Q: What is the target, and where does the antibody sit?

A: It is large ribosomal subunit protein uL3c (RPL3) from Bigelowiella natans. The site is mostly loops, with a few helix and strand residues. All structures and binding effects here are inferred by computation, not measured.

Q: Here is the target sequence: AAAARASSSALVALPGGRMIEVPHMTKDYRDVKVCSRQRKWEIREHMRDPIKMGLMGTKAGMTTYYDDEGIAHPVTVIALEAGNVVTQVKTKETDGYDAVQLAYKETRDRTIPWPERQHLRKHGNVKAMKHLKEFKIADVSEFTPGQQLKAEELFEVGDLVDVSGTSSGKGFQGSIRRWGMKRGPMSHGSKSHRQHGSIGCSATPSRVYKGLKMAGRMGNERKTVKKLPVMMVNDEEKYIVVRGSVPGKKGTIVELRPTKIVGKHC

And here is the starting antibody Fv, numbered sequentially along each chain: VH: QVQLVQSGAEVKKPGASVKVSCKASGYTFEDYYMHWVRQAPGQGLEWMGYINPNGNYKIYNEKFRGKATMTSDTSASTAYMELSSLRSDDTAVYYCARGHWYSGYFDYWGQGTTVTVSS VL: DIVMTQSPSTLSASVGDRVTITCKASQEIESYVAWYQQKPGKAPKLLISDASSLQSGVPSRFSGSGSGTEFTLTISSLQPDDFATYFCQQYDESPDTFGQGTKLEIK

In silico complex, binder last:
Amino acid sequence: AAAARASSSALVALPGGRMIEVPHMTKDYRDVKVCSRQRKWEIREHMRDPIKMGLMGTKAGMTTYYDDEGIAHPVTVIALEAGNVVTQVKTKETDGYDAVQLAYKETRDRTIPWPERQHLRKHGNVKAMKHLKEFKIADVSEFTPGQQLKAEELFEVGDLVDVSGTSSGKGFQGSIRRWGMKRGPMSHGSKSHRQHGSIGCSATPSRVYKGLKMAGRMGNERKTVKKLPVMMVNDEEKYIVVRGSVPGKKGTIVELRPTKIVGKHC
Amino acid sequence: QVQLVQSGAEVKKPGASVKVSCKASGYTFEDYYMHWVRQAPGQGLEWMGYINPNGNYKIYNEKFRGKATMTSDTSASTAYMELSSLRSDDTAVYYCARGHWYSGYFDYWGQGTTVTVSS
Amino acid sequence: DIVMTQSPSTLSASVGDRVTITCKASQEIESYVAWYQQKPGKAPKLLISDASSLQSGVPSRFSGSGSGTEFTLTISSLQPDDFATYFCQQYDESPDTFGQGTKLEIK
């Protein structure tokens, strides 16, 4: 029999080769209301809400899911690899500020310097992990070293999250794509022919150098994509699905944090 | 004199569940991970997963996710593994084994618990 | 999953013989290999960790070597107590995996 069109999502590979199929999503995320514009201070009151805990994940890939109405939604699958275990818990009394350190993605013990291994042992007897990240949050009292965080306990479908990661690098290839430069009939110029055009432009350092710097800096920096709706959370299958794109290429480690800034388009 | 003493043999019918215990002594229970390994009759060893008693962080072999549930009781220095929805191919000897927090080899093993699933 | 392939599956030898058991990994695993001895009806016993590090209390006739993808366990002078099944284990990547075992029998 034909696979039901309810499986309209494509298979996405998680790290380690396991394949998942993002199930048909219900419309409940669509019930997230556009914030009322009646009073601007209501938005400012939300910004005073306590900062809540986040998670780390790995960009597994993007796919399209179709809602009950047949509308296509681009989504990013974020894998939850081994980890998301609490290590150091910082308090204002001990460290001058409140934060929870999270360890993510198991790695070979020999890749971790001895002081870091002792740090992990001291704070929950945690296995060697590739990434340690600190999450500054309002209330650290519920977190203890060695505790494994569950995505379903931190996020619900419909929540808005900010996803941070390192954007992909483009180098000189990125310069060509960004500025529309081509070699063939447009060897001296493309749609932006003045920028590529004359050899004399290489003698105009500010314009040519700025173009090169912009191309060379098109990626490889921390970026945060804000206000992404959570579409699915599945601790059993080890993934989170968010609507839209996240920074970086497949395999990029990302940090998911609850959105603090909720504007008119929330 | 590190010792891992497991609960006794169990005979179960298909669909039942079983909980195997592993009591540790001779060391600080929280300083080591507890692993579970099974051995079906006439077959080799199969790693099932581990639990960190300090905080209950756990990792399961995907083959056993949903079948096995690992827990620990630090006050009793005891690790547990529960197998659910037993089938005849779950018949095996189940071992607990101590692993270092930074390494995955097993320096001490329990005596094994034979679980037999038959109608 | 990393596949550990042991050879031979069965080895017949006499007391005093030198025997070698080989374990090959399906990918590079540095020295994250352990060797275990298992006698019938008993739990495995750790012999070697880190490919070559002999565990305390294990007779010096046991030795391990290898790095990368190929590893060996050597018993220099076989004793009656050494007739058992031997397993290699990789612990480089989850899930941990074992070789299928090598049964060492009296000739």

With this as the reference, what does heavy-chain Y102K do? The CDR-H3 tyrosine rests against target D109.

A: Predicted affinity falls sharply, and no reliable pose emerges. Lysine might seem a match for aspartate, but it removes an aromatic ring and adds positive charge to an arginine-rich site. Either could explain the loss.

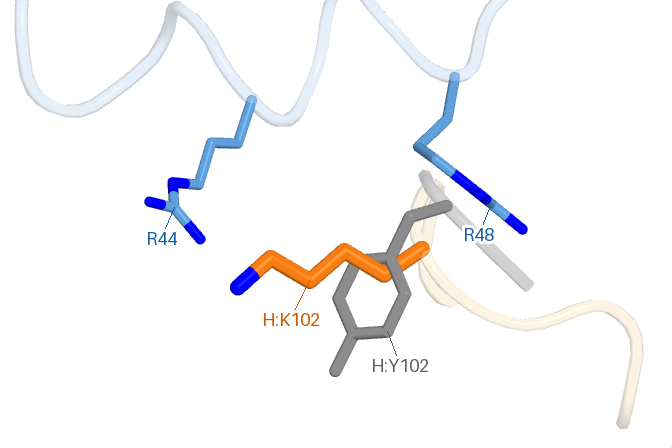
Heavy-chain Y102K is overlaid on the mutant's pose near target R44 and R48, with the old side chain gray, the new one orange and target residues blue. Here and below, any dashes link polar atoms that lie close in one sampled model; the description keeps to bonds found in a majority of the models.

Q: What about heavy-chain Y57H with light-chain E30Y? Y57 hydrogen-bonds to target E106 and the G83 backbone, and lies against G83, V85, M129 and Q148. E30 forms a salt bridge with target R108.

A: This mutant is a far poorer predicted binder, with no dependable placement. Shrinking a well-connected ring and removing a charge pair could each be costly, but their effects are not separated.

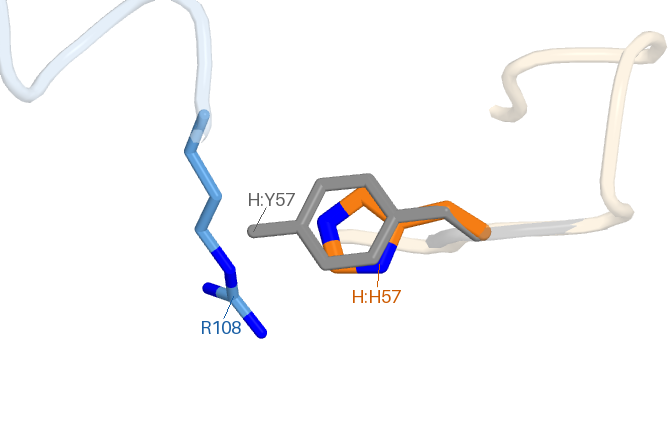
Heavy-chain Y57H is overlaid on the mutant's pose, with target R108.

Q: And light-chain E30D alone, keeping the charge that pairs with target R108?

A: Predicted affinity is much lower, and the pose is uncertain. Aspartate is one methylene shorter, so reach may matter here as well as charge.

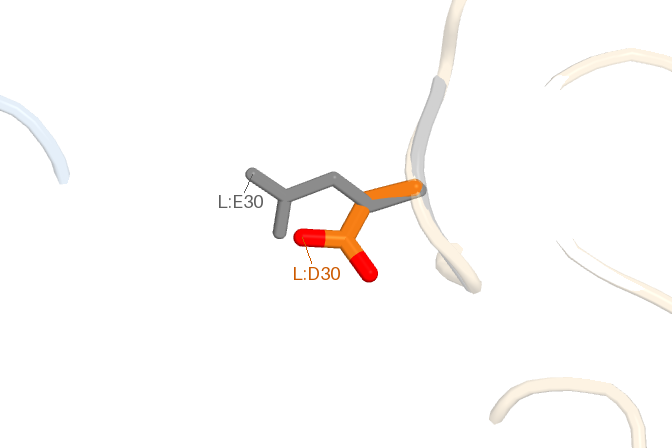
Light-chain E30D is overlaid on the mutant's pose, with no target residue close enough to draw.

Q: Suppose heavy-chain E30T and H100E join light-chain E28D. The backbones of heavy-chain E30 and light-chain E28 hydrogen-bond to target N125 and R108 respectively, while H100 has no steady contact.

A: Predicted affinity rises slightly, and this becomes the reference. Heavy-chain T30 keeps the backbone bond, heavy-chain E100 grazes target K127, and light-chain D28 only brushes R108. Heavy-chain N54 and S103 gain hydrogen bonds to target G124 and K127. An acid in CDR-H3 may suit this basic surface, though no single mutation can take the credit.

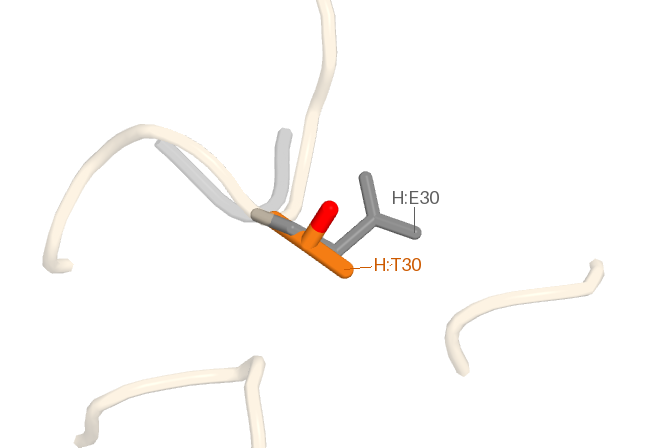
Heavy-chain E30T is shown, with no target residue close enough to draw.

Q: Heavy-chain Y50 hydrogen-bonds to target E106 and leans on K127. How does Y50L fare?

A: It is expected to be a much weaker binder, and its pose is unresolved. Leucine offers neither the hydroxyl nor the flat ring, and both probably contribute.

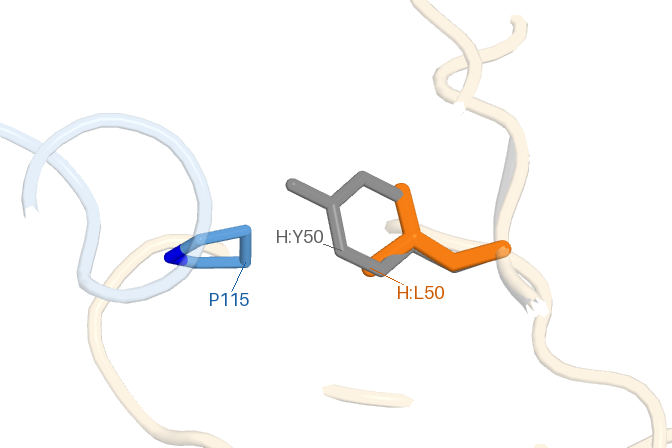
Heavy-chain Y50L is overlaid on the mutant's pose, with target P115.

Q: What of heavy-chain T30E, G55S and E100H? T30 bonds through its backbone to target N125, G55 skims the target loop from P145 to Q148, and E100 grazes target K127.

A: The combination is predicted to be very harmful, leaving no trustworthy pose. Two mutations merely restore starting residues, so suspicion falls on G55S, although it is not isolated. Glycine may allow a turn in CDR-H2 that other residues adopt less easily.

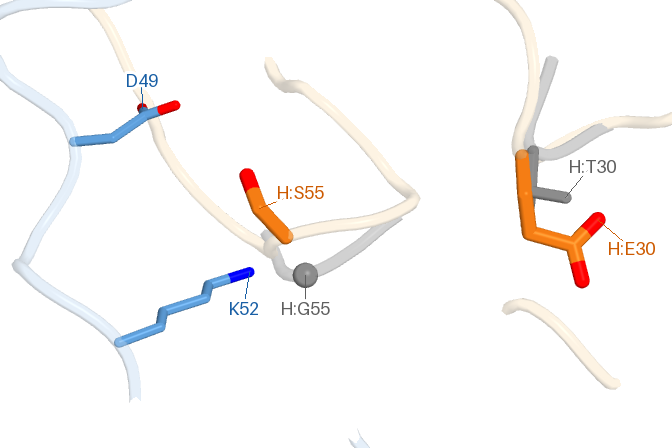
Heavy-chain G55S and T30E are overlaid on the mutant's pose, with target D49 and K52.

Q: Heavy-chain N56 and K58 lightly touch target G146 and Q148 respectively. What happens with N56I and K58T?

A: Predicted affinity falls steeply. Both light contacts persist, but heavy-chain Y57, between the mutations, loses its hydrogen bonds to target G83 and E106 and gains one to the K127 backbone. The two branched side chains may displace that tyrosine, outweighing the packing gained by heavy-chain Y50 and N54.

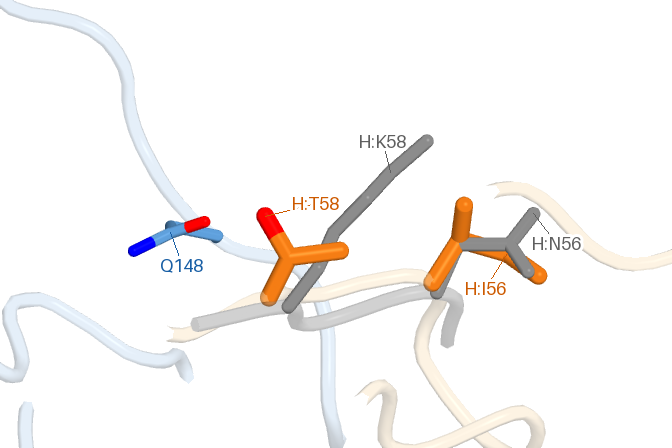
Heavy-chain N56I and K58T are shown with target Q148.

Q: Heavy-chain N52 hydrogen-bonds to the backbones of target G124 and N125. What if N52D accompanies heavy-chain T30E and E100H, at the positions touching target N125 and K127?

A: That is a much poorer predicted binder, without a settled pose. Asparagine's side chain can donate hydrogen bonds to backbone carbonyls, whereas charged aspartate's cannot. This is a plausible cause, though the other mutations may contribute.

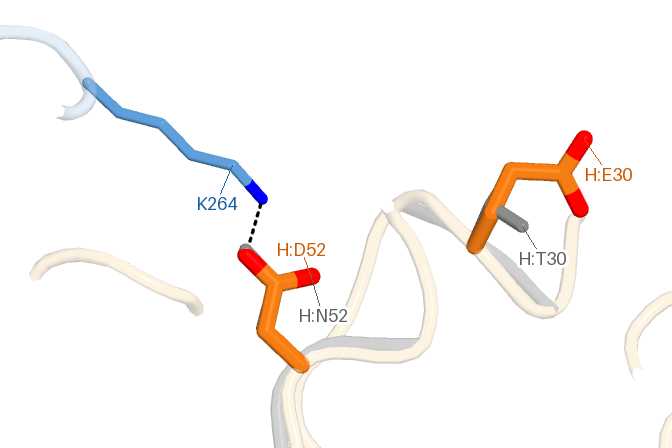
Heavy-chain N52D and T30E are overlaid on the mutant's pose, with target K264.

Q: And the same T30E and E100H with heavy-chain G55A, at the glycine beside target P145 to Q148?

A: Again predicted affinity is far lower, and no pose is convincing. Even a methyl group may disturb the turn, with the same caveat about the accompanying mutations.

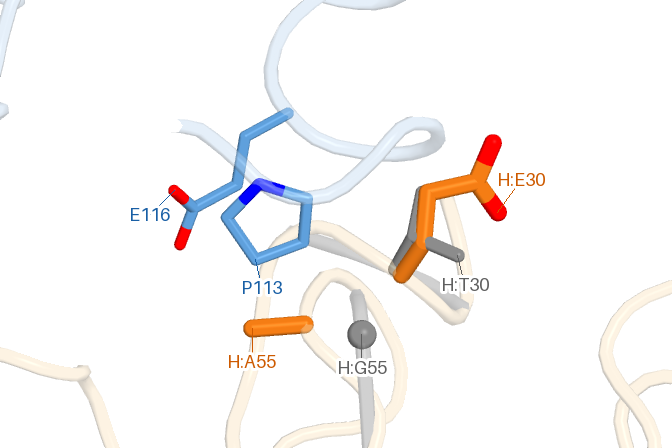
Heavy-chain G55A and T30E are overlaid on the mutant's pose, with target P113 and E116.

Q: How about heavy-chain N56G and I59R? N56 brushes target G146, and I59 sits against target A82.

A: This mutant is expected to be a stronger binder and becomes the reference. R59 keeps the A82 contact and adds a salt bridge to target E106, while G56 stays peripheral. The light chain gains contacts with target R110, though heavy-chain T30, N54 and Y57 each lose a hydrogen bond. The new charge pair is a likely benefit, but glycine's flexibility could also help.

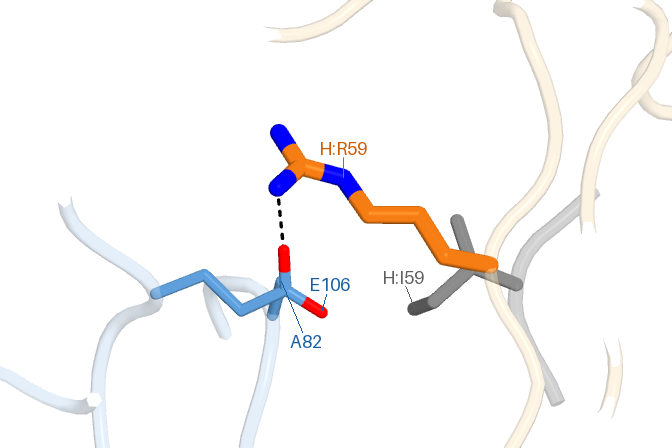
Heavy-chain I59R is shown with target A82 and E106.

Q: Heavy-chain N54 now just grazes target G124, N125, P145 and G146, and light-chain Y32 lies against target R110. What do N54I and Y32D do together?

A: Predicted affinity is about unchanged, so the reference stays. I54 settles against G124 and D32 forms a salt bridge with R110, but light-chain D28, E30 and D92 each lose a contact with that arginine. Gains and losses may simply cancel.

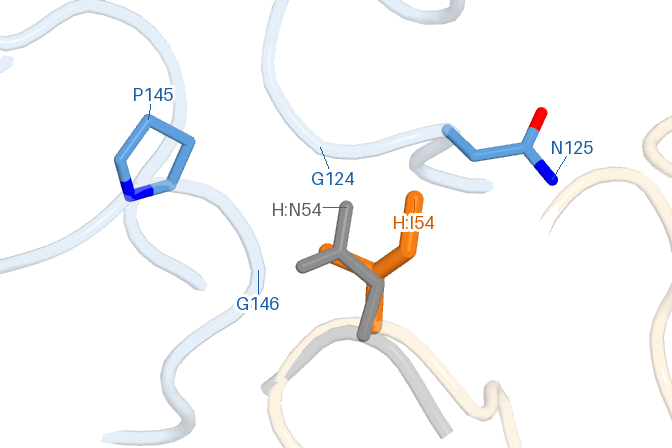
Heavy-chain N54I is shown with target G124, N125, P145 and G146.

Q: What about heavy-chain N54L with G55Q? N54 has those same faint contacts, and G55 skims target G146 to Q148.

A: Predicted affinity is lower. L54 meets target G124, and Q55 presses against G146 and Q147. However, heavy-chain Y33 loses packing with target N125, as does heavy-chain Y57 with E106 and M129, even though two hydrogen bonds return elsewhere. Replacing the glycine may reshape the loop at the tyrosines' expense, which would fit the serine and alanine mutants too.

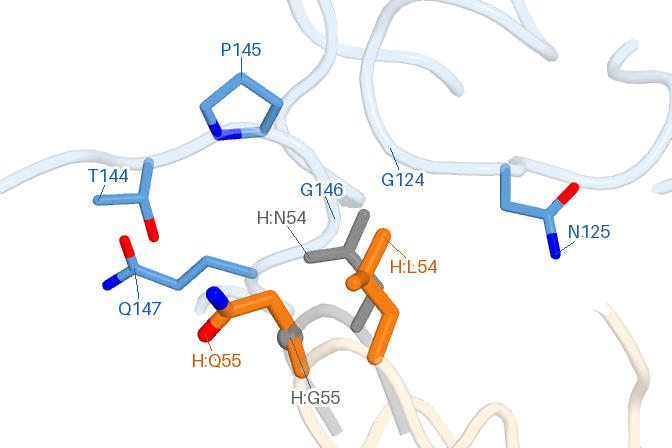
Heavy-chain G55Q and N54L are shown with target G124, N125 and T144 to Q147.

Q: And heavy-chain N54T with W101T? N54 sits loosely by target G124, and the tryptophan rests on target R121.

A: The pair is predicted to be helpful, giving a new reference. T54 fits against G124, and T101 both contacts and hydrogen-bonds to target N125 and K127, the latter through its own backbone. Heavy-chain Y102 gains packing and a hydrogen bond with target R117, and heavy-chain Y57 regains its bond to G83. A small polar residue may let CDR-H3 approach more closely, though neither mutation appears alone.

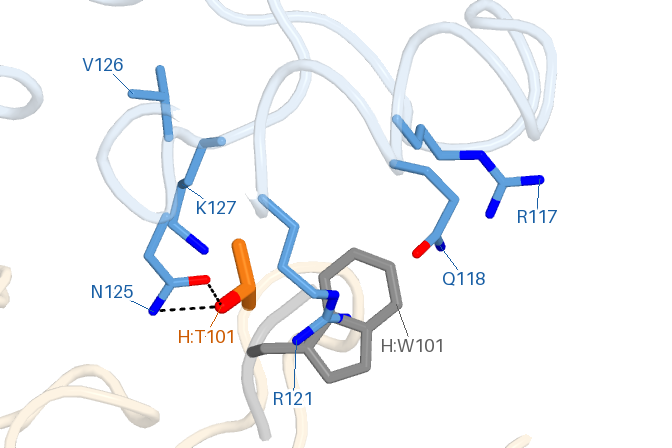
Heavy-chain W101T is shown with target R117, Q118, R121 and N125 to K127.

Q: Heavy-chain Y57 now touches target G83, V85, E106, M129 and Q148, hydrogen-bonding to G83 and E106. What does Y57V do?

A: It makes a poorer predicted binder and is not kept. Valine retains only the V85 and Q148 contacts, and the light chain loses a salt bridge and a hydrogen bond. Tyrosine's length and hydroxyl probably let it span this patch, consistent with the earlier histidine mutant.

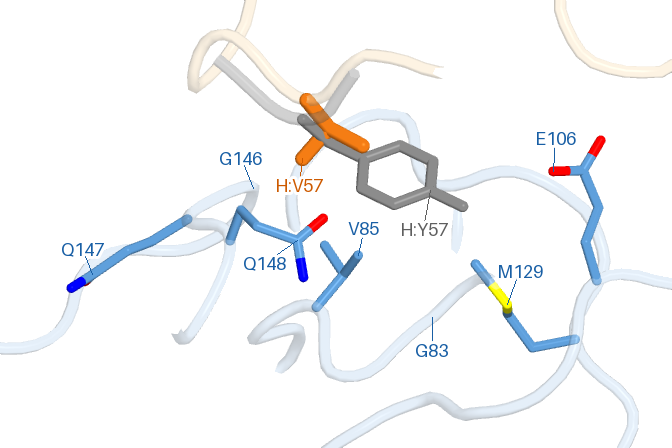
Heavy-chain Y57V is shown with target G83, V85, E106, M129 and G146 to Q148.

Q: Which design comes out best overall?

A: The one carrying heavy-chain E30T, N54T, N56G, I59R, H100E and W101T with light-chain E28D. Its predicted affinity is far higher than the start's, and its interface is modelled with confidence. Its sequence is: VH: QVQLVQSGAEVKKPGASVKVSCKASGYTFTDYYMHWVRQAPGQGLEWMGYINPTGGYKRYNEKFRGKATMTSDTSASTAYMELSSLRSDDTAVYYCARGETYSGYFDYWGQGTTVTVSS VL: DIVMTQSPSTLSASVGDRVTITCKASQDIESYVAWYQQKPGKAPKLLISDASSLQSGVPSRFSGSGSGTEFTLTISSLQPDDFATYFCQQYDESPDTFGQGTKLEIK

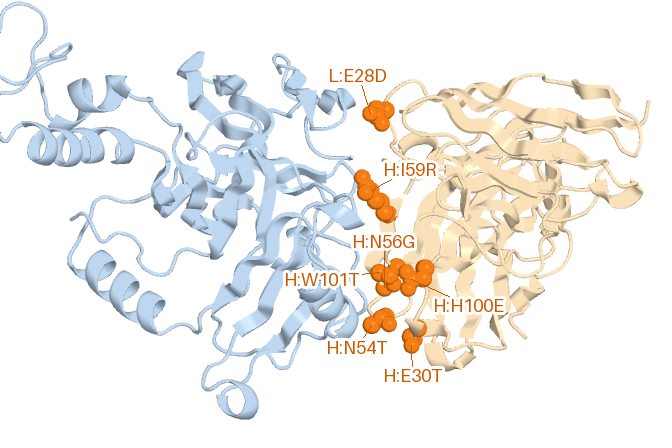
The whole final complex is shown with the target pale blue, the binder pale orange and side chains that differ from the start as orange spheres.

Q: So what does this target want from a binder?

A: The predictions favor heavy-chain tyrosines at 33, 50, 57 and 102, combining packing with hydrogen bonds. Heavy-chain Y50, Y57 and R59 converge on target E106, while heavy-chain Y33 and the small polar N52, T54 and T101 hold the target loop from G124 to K127. Acids suit the target's arginines: light-chain E30 and D92 at R108, that same E30 at R110, heavy-chain E100 at R121 and heavy-chain E62 at R18.

The predictions argue against shortening light-chain E30 or trading heavy-chain Y50, Y57 or Y102 for nonaromatic residues. Less certainly, since the evidence comes from combined mutations, they favor keeping heavy-chain G55 and avoiding both an acid at heavy-chain 52 and a pair of branched residues flanking Y57.